The target is large ribosomal subunit protein uL22.

Target sequence: MEAKTAQAVAKYVRTSPRKVRQVIDLIRGKSVADAFAILKFTPVKSAADVAKVLKSAVANAEHNYEMNTADLYVQTCFVDQGPSMKRISPRAQGRADVIKKRMSHITVIVAEKPAKPAAAKKDPKAAAAKADANAGTKEG

Starting nanobody, numbered sequentially along the chain: QVQLQESGGGLVQAGGSLRLSCAVSGISVSRLNNYWYRQAPGKQRELVAIIDRGGLTAYADSAKGRFTISRDNTKNTVYLQMDNLKPEDTAVYYCNADRGYDDYWGQGTQVTVSS

Computed backbone of the complex, before any changes:
């Protein structure tokens, strides 16, 4: 039985692959909730681009496979170099420079988490159990 | 093998300051993306701060202006300076790190802020 995944791709994003890679490096392997938090709080332009692709991948997972967002994580993400876009830089001397701006293709793949760890599974590492016991004792 | 060890937690009065440390062994801290998370009793773990391997920092809204993440490559240590602490900052704080594909966690350090 193959694990279900859902993906989204944004092609021709006007941000260089290096700048996109900085951000996708932070979210690979994270839960979708943590990945969105990282993208929200990271003050770089490419974070918005990646967030849109992540949002699309999550929507595909929910729509196509009826997956629950709470159970999703970023299984794989990467950036490919797209074509360069030529840009004319204006000059006061009456001539123009040609500048190449690199574009990116961004892929984000989400999957269901392999285990559901949540509250029931937070079966208490000894430290957590002791903290809970102390609180219960005080109530007691 | 990579290990993270937090320290610097404790009890502090509201308005006070603490500096948490995360000592890293087994790899240079400069090769890691580093995160601080926290978890209050009965709540889900939440992101507090990020410092990526290039030195870019980011903070959750609840931490902005009060907390500062940093790292010292010579001591191979990541820090979280927490100022103007509030009772709602009470939690176990976890150091987390990755190289963009692996995942390392410390054991956590308790921070308790009394009113």
């Amino acid at each position: 039985m193959e694990a279900k995944t859902a993906q989204a791709v944004a092609k021709y994003v006007r941000t260089s692959p290096r700048k996109v890679r900085q951000v996708i490096d932070l979210i690979r392997g994270k839960s979708v909730a943590d990945a969105f938090a990282i993208l929200k709080f990271t003050p770089v332009k490419s974070a918005a681009d990646v967030a849109k692709v992540l949002k699309s991948a999550v929507a595909n997972a929910e729509h196509n496979y009826e997956m629950n967002t709470a159970d999703l994580y970023v299984q794989t993400c990467f950036v490919d170099q797209g074509p360069s876009m030529k840009r004319i830089s204006p000059r006061a001397q009456g001539r123009a420079d040609v500048i190449k701006k690199r574009m990116s293709h961004i892929t984000v793949i989400v999957a269901e988490k392999p285990a559901k760890p949540a509250a029931a599974k937070k079966d208490p590492k000894a430290a957590a159990a002791k903290a809970d016991a102390n609180a219960g004792t005080k109530e007691g | 093998q990579v290990q993270l060890q937090e320290s610097g937690g404790g009890l502090v009065q509201a308005g006070g300051s603490l500096r948490l440390s995360c000592a890293v062994s087994g790899i240079s801290v400069s090769r890691l993306n580093n995160y601080w998370y926290r978890q209050a009793p009965g709540k889900q773990r939440e992101l507090v701060a990020i410092i990526d391997r290039g030195g870019l920092t980011a903070y959750a809204d609840s931490a902005k202006g009060r907390f500062t993440i940093s790292r010292d490559n010579t001591k191979n240590t990541v820090y979280l300076q927490m100022d103007n602490l509030k009772p709602e900052d009470t939690a176990v704080y976890y150091c987390n790190a990755d190289r963009g594909y692996d995942d390392y966690w410390g054991q956590g350090t308790q921070v308790t802020v009394s009113s």

Every structure and every effect on binding described here is a computational prediction, not a measurement.

## Alanine at 52

With the starting nanobody as the current lead, is a variant with alanine in place of Asp52 predicted to gain or lose affinity? Neither; predicted affinity is about the same.

Asp52, in the binder's CDR2 loop, hydrogen-bonds to the target's Gln22. Alanine gives up that bond and rests against the target's Leu26, while the binder's Asn33 gains a hydrogen bond to the backbone of target Asp25. The bond to Gln22 seems dispensable, and the lead stays.

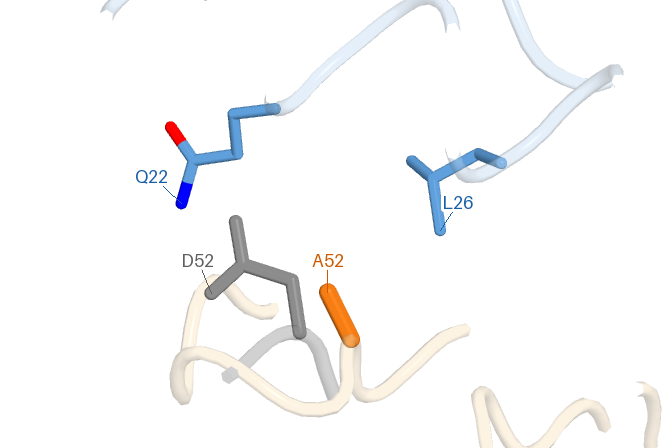
Alanine in place of Asp52 near target Gln22 and Leu26, with the old side chain gray, the new one orange and target residues blue. The close-ups each come from a single predicted structure, whose polar contacts are dashed; some don't hold up in repeat predictions, and the text doesn't count them.

## Alanine at 96

Could alanine in place of Asn96 weaken the interaction? Yes, it is predicted to weaken it.

This CDR3 asparagine hydrogen-bonds to Lys30, in a target loop. Alanine cannot accept a bond from lysine and keeps no steady contact, and the binder shifts. The amide probably helps hold the binder in position, so Asn96 stays.

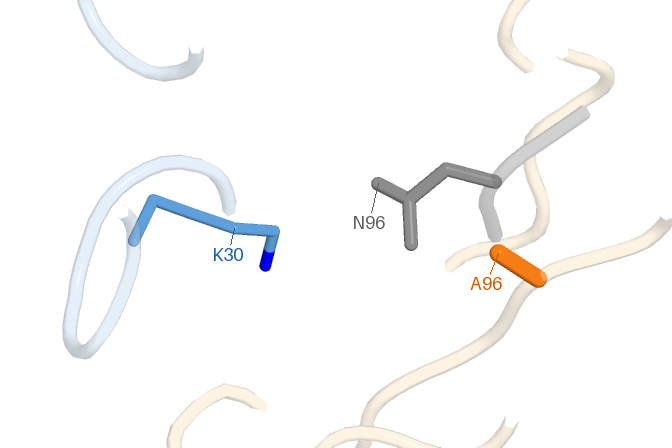
Alanine in place of Asn96, with target Lys30.

## Proline at 100

How does proline in place of Gly100 affect affinity? Predicted affinity falls sharply.

Gly100, in CDR3, only grazes the target's Asp25 and Arg28, yet with proline no reliable docked arrangement emerges. So little contact hardly explains the loss. More likely, proline's ring forbids a backbone shape that the loop needs. The edit is dropped.

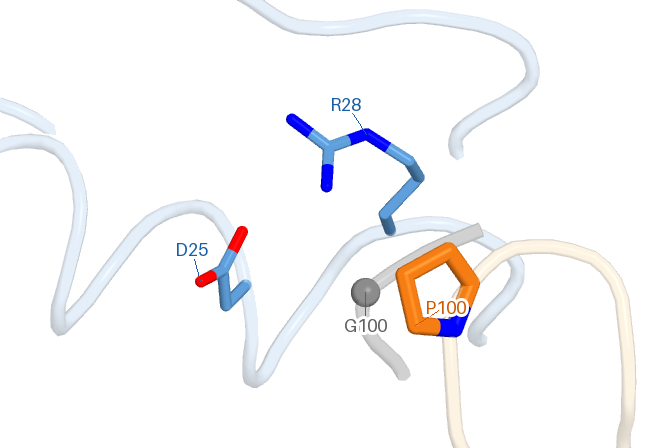
Proline in place of Gly100, with target Asp25 and Arg28.

## Alanine at 53

What is the expected affinity change with alanine in place of Arg53? A large decrease.

Arg53, in CDR2, forms a salt bridge with Asp25 on a target helix. Alanine has neither the charge nor the reach to replace it, and the complex can no longer be modelled with confidence. The charge pair appears important in this setting, and arginine is retained.

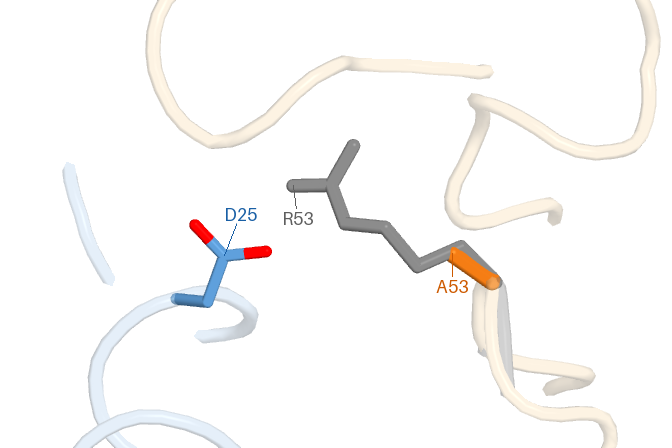
Alanine in place of Arg53, laid onto the earlier design's pose, with target Asp25.

## Tyrosine at 100

True or false: would tyrosine in place of Gly100 boost affinity? False; predicted affinity stays roughly level.

Where glycine brushes the target's Asp25 and Arg28, tyrosine finds no lasting partner. Since a large ring is tolerated here, proline's trouble probably comes from its backbone constraint and not its bulk. The lead keeps glycine.

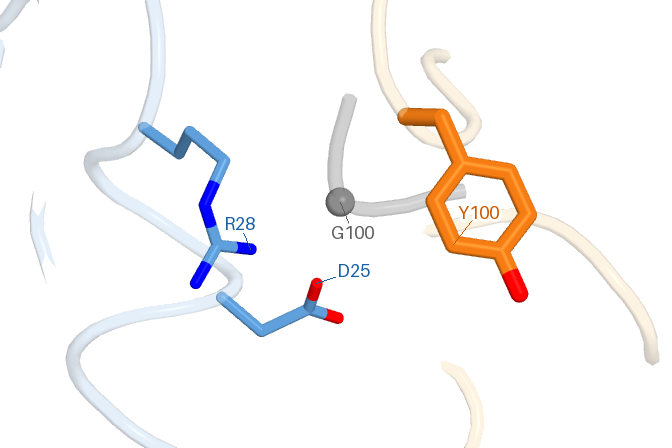
Tyrosine in place of Gly100, with target Asp25 and Arg28.

## Glutamine at 103

Compared with the current lead, does glutamine in place of Asp103 improve binding? Yes, predicted binding improves.

Despite its opposite charge, this CDR3 aspartate makes only glancing contact with the target's Lys30. Glutamine hydrogen-bonds to both Lys30 and the backbone of target Gly29, and the binder's Asp61 also settles against target Phe41. One carbon longer, and able to donate as well as accept hydrogen bonds, glutamine seems the better fit for this target loop. The variant becomes the current lead.

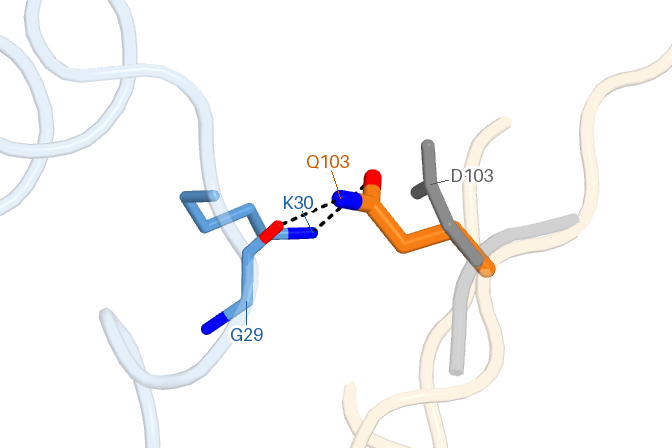
Glutamine in place of Asp103, with the old binder laid onto the new pose, beside target Gly29 and Lys30.

## Leucine at 33

Does a variant with leucine in place of Asn33 gain or lose affinity? It is predicted to lose a great deal.

Asn33, in CDR1, hydrogen-bonds to the target's Asp25 and lies against its Leu26. With leucine, no convincing complex forms in the model. Leucine is similar in size but cannot hydrogen-bond through its side chain, so it may leave the aspartate's charge poorly satisfied. Asn33 stays.

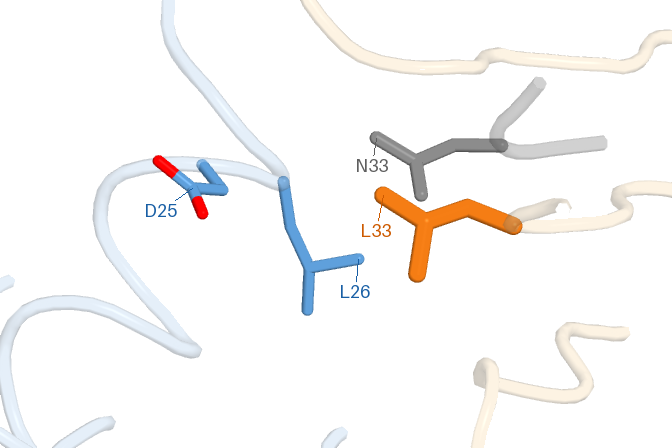
Leucine in place of Asn33, with target Asp25 and Leu26.

## Serine at 52

Could serine in place of Asp52 weaken the interaction? Unlikely; predicted binding stays similar.

In the current lead, Asp52 only skims the target's Leu26, and serine does the same. Nearby, the binder's Leu56 gains contact with target Val44. As with alanine, the acidic group does not seem to be missed. The lead is unchanged.

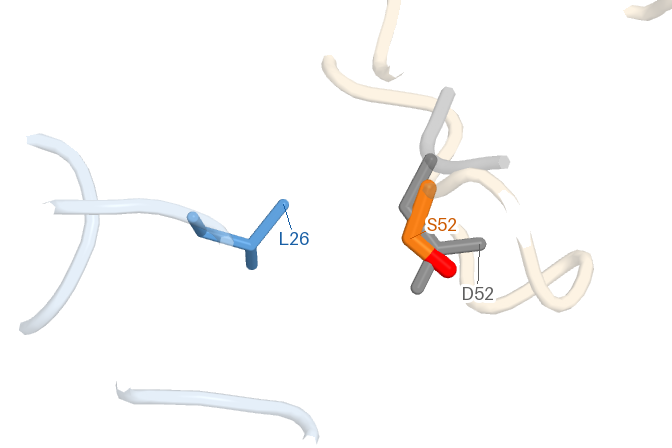
Serine in place of Asp52, with target Leu26.

## Phenylalanine at 56

What does phenylalanine in place of Leu56 do to affinity? Predicted affinity decreases.

Leu56, in CDR2, lightly touches the target's Gln22 and its loop residues Thr42, Pro43 and Val44. Phenylalanine leans on Thr42, and the binder moves. Its Leu47 picks up contact with target Phe41 as its Asp61 loses it, and its Asp52 regains the bond to target Gln22. These exchanges do not clearly explain the decline, and leucine is kept.

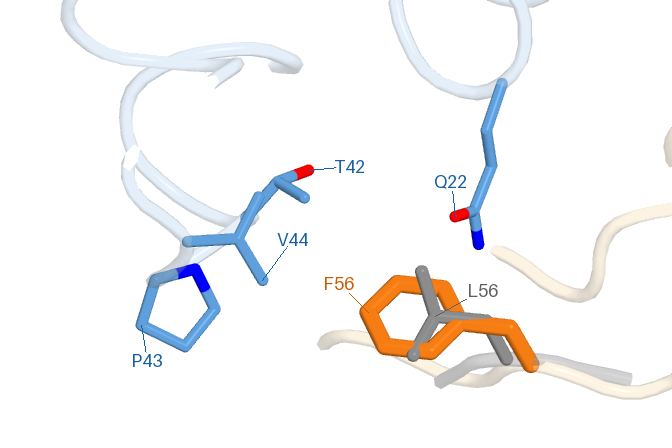
Phenylalanine in place of Leu56, with target Gln22, Thr42, Pro43 and Val44.

## Positions 35, 52 and 101

What affinity change is expected with valine in place of Tyr35, isoleucine in place of Asp52 and asparagine in place of Tyr101? A steep decrease.

In the lead, Tyr35 of CDR1 hydrogen-bonds to the backbone of target Leu26 and packs against target Lys30 and Ile38. Tyr101 of CDR3 lies against target Arg28, while Asp52 contributes little contact. The variant has no dependable docked position. Losing two contacting rings is a plausible cause, but no single edit can be blamed, and all three are discarded.

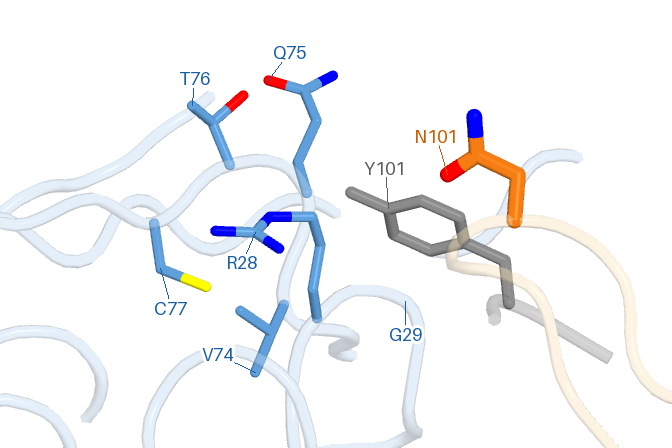
Asparagine in place of Tyr101, with target Arg28, Gly29 and Val74 through Cys77.

## Positions 53, 56 and 98

True or false: would asparagine in place of Arg53, tryptophan in place of Leu56 and asparagine in place of Asp98 together raise affinity? False; predicted affinity is about level.

Two salt bridges go, from Arg53 to target Asp25 and from CDR3's Asp98 to target Lys30. Asn53 has no stable contact, but Asn98 bonds to the target's Arg28 backbone and rests on Lys30, and Trp56 meets target Thr42. As the binder shifts, its Asn33, Leu47 and Tyr101 gain contacts, while its Asp61 and Gln103 each lose one.

Gains may be offsetting losses. Evidently Arg53 is not indispensable in every setting, nor is a ring at 56 always costly. The lead stays.

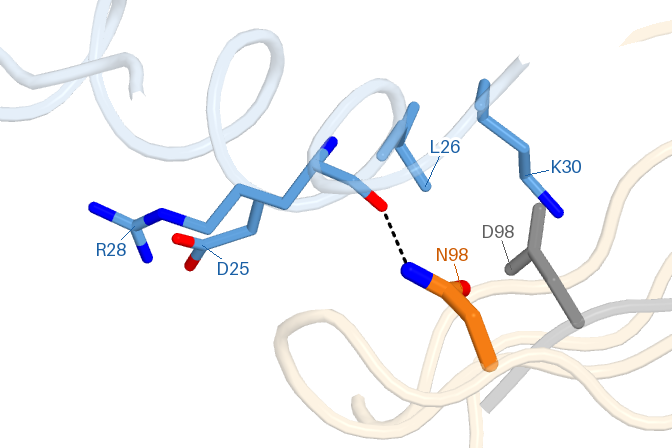
Asparagine in place of Asp98, with target Asp25, Leu26, Arg28 and Lys30.

## Positions 52, 54 and 58

Against the current lead, does binding improve with serine in place of Asp52, tyrosine in place of Gly54 and glycine in place of Ala58? Yes, it is predicted to improve.

All three lie in CDR2. Ser52 sits more firmly on target Leu26, and Tyr54 packs against target Gln22, where glycine had no steady contact. Gly58, like alanine, only brushes target Phe41 and Pro43. The binder shifts, its Tyr59 forms a backbone-to-backbone hydrogen bond with Phe41, and its Leu47 takes over Asp61's contact with that residue. Its Gln103 loses the bond to target Lys30.

The new ring may add useful surface, and glycine may let the backbones approach. Serine alone made little difference, but the credit cannot be divided further. All three edits enter the current lead.

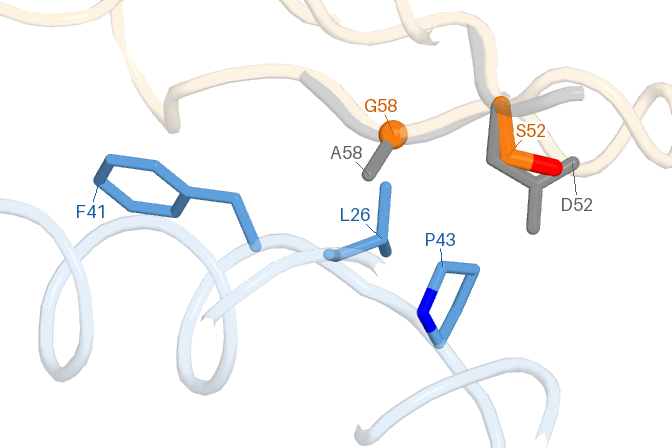
Glycine in place of Ala58 and serine in place of Asp52, with the old binder laid onto the new pose, beside target Leu26, Phe41 and Pro43.

## Glycine at 98

Does a variant with glycine in place of Asp98 gain or lose affinity? It gains predicted affinity.

The salt bridge to target Lys30 disappears, and glycine makes no steady contact of its own. However, the binder's framework Tyr37 now hydrogen-bonds to Lys30. Its Tyr101 trades a bond to the target's Gln75 backbone for one to Arg28 and packing on Thr76, while its Ser52 loosens from target Leu26. Removing the aspartate may let CDR3 settle more favorably. This variant is the new lead.

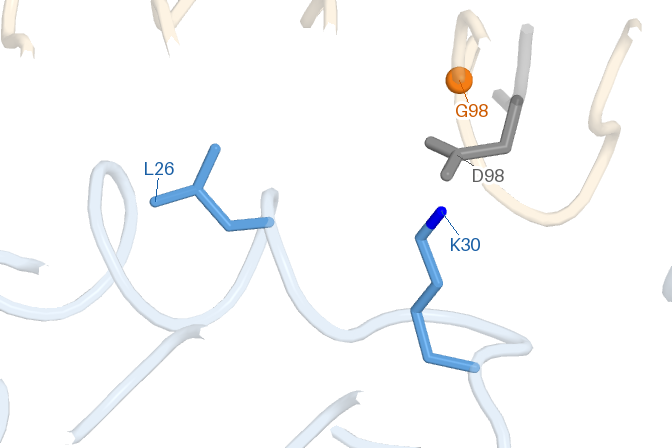
Glycine in place of Asp98, with target Leu26 and Lys30.

## Serine at 98

Could serine in place of Gly98 weaken the interaction? Probably not; predicted binding is much the same.

Serine just reaches the target's Asp25. The binder's Tyr37 loses its bond to target Lys30, and its framework Tyr94 and Trp105 lose their packing on target Pro124, at no evident cost. The earlier gain may therefore owe more to removing aspartate than to glycine's flexibility or the Tyr37 bond. Glycine remains.

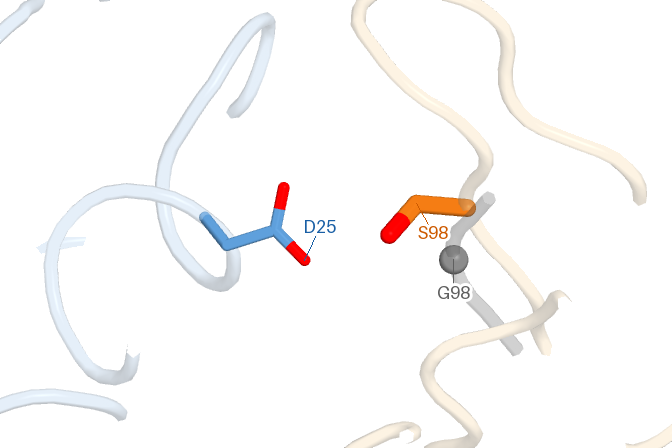
Serine in place of Gly98, with target Asp25.

## Valine at 50

What effect does valine in place of Ile50 have on affinity? No discernible effect is predicted.

Ile50, in CDR2, packs against the target's hydrophobic helix residues Leu26 and Ile38. Valine, one carbon smaller, keeps only Leu26, but the binder shifts and its Ser52 returns to that leucine, perhaps compensating. The lead keeps isoleucine.

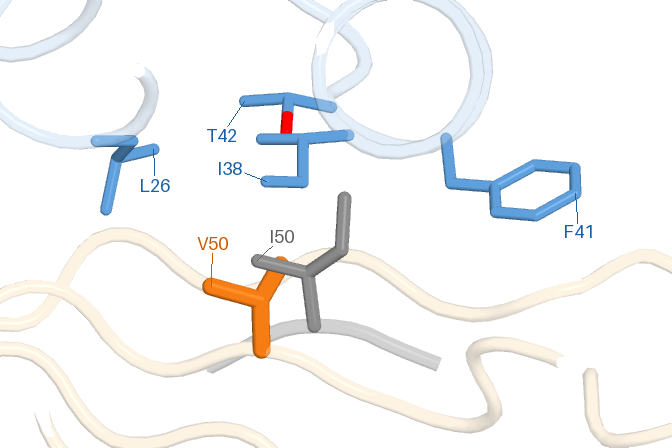
Valine in place of Ile50, with target Leu26, Ile38, Phe41 and Thr42.

## Positions 50, 54 and 101

What is the expected affinity change with tyrosine in place of Ile50, glycine in place of Tyr54 and aspartate in place of Tyr101? A decrease.

Tyr50 keeps the contacts with target Leu26 and Ile38 and adds packing and a hydrogen bond to Thr42. Gly54, though, gives up target Gln22. Tyr101 had packed on target Arg28 and Thr76 and bonded to Arg28 and the Cys77 backbone, whereas aspartate hardly reaches the arginine. The binder moves, and its Tyr59 loses the backbone bond to target Phe41. The losses seem to outweigh the additions, although no edit is isolated. None is kept.

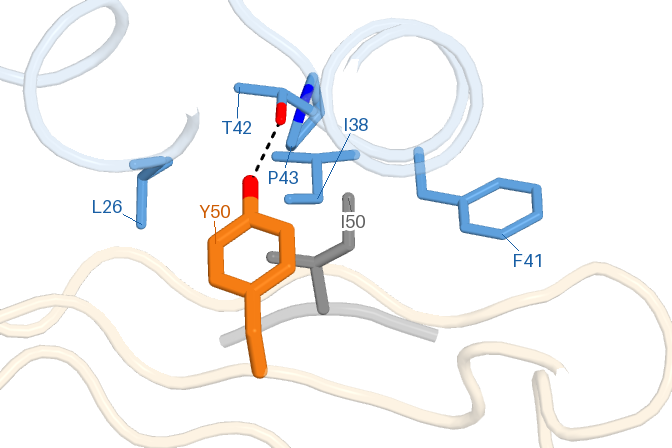
Tyrosine in place of Ile50, with target Leu26, Ile38, Phe41, Thr42 and Pro43.

## What the predictions favor

The best design carries Ser52, Tyr54, Gly58, Gly98 and Gln103. Its interface is modelled with confidence, and its predicted binding is far better than the starting nanobody's.

Final sequence: QVQLQESGGGLVQAGGSLRLSCAVSGISVSRLNNYWYRQAPGKQRELVAIISRYGLTGYADSAKGRFTISRDNTKNTVYLQMDNLKPEDTAVYYCNAGRGYDQYWGQGTQVTVSS

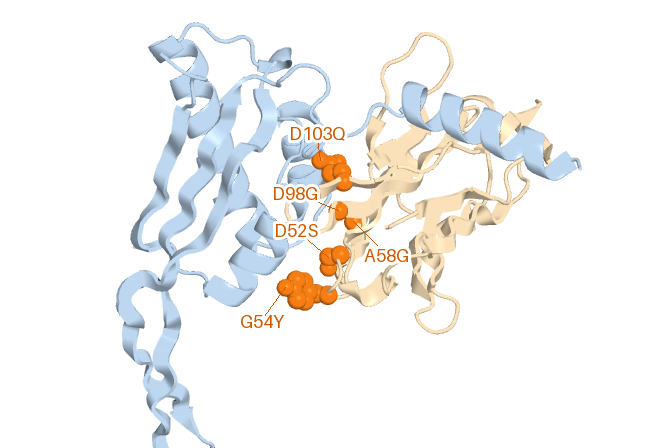
The final complex, with the target pale blue, the binder pale orange and side chains that differ from the start as orange spheres.

The predictions favor polar partners for the target's Asp25, namely the binder's Asn33 and, unless other edits compensate, Arg53. Around target Gly29 and Lys30, they favor neutral amides at binder positions 96 and 103. Opposite charge is no guarantee there, since replacing aspartate at either 98 or 103 improves predicted binding.

The target's hydrophobic Leu26, Ala37, Ile38 and Phe41 are covered by the binder's Tyr35, Leu47 and isoleucine or valine at 50. Tyrosines at 54 and 101 extend the interface to target Gln22 and to Arg28 and the neighboring strand, although the evidence for these rings, and for Tyr35 and Gly58, comes from combined edits. The binder's Arg45 pairs with target Asp34, but is never varied. Small residues suffice at 52 and 98.

The predictions argue against leucine at 33, alanine at 53 or 96, phenylalanine alone at 56, proline at 100, and removing several contacting tyrosines at once.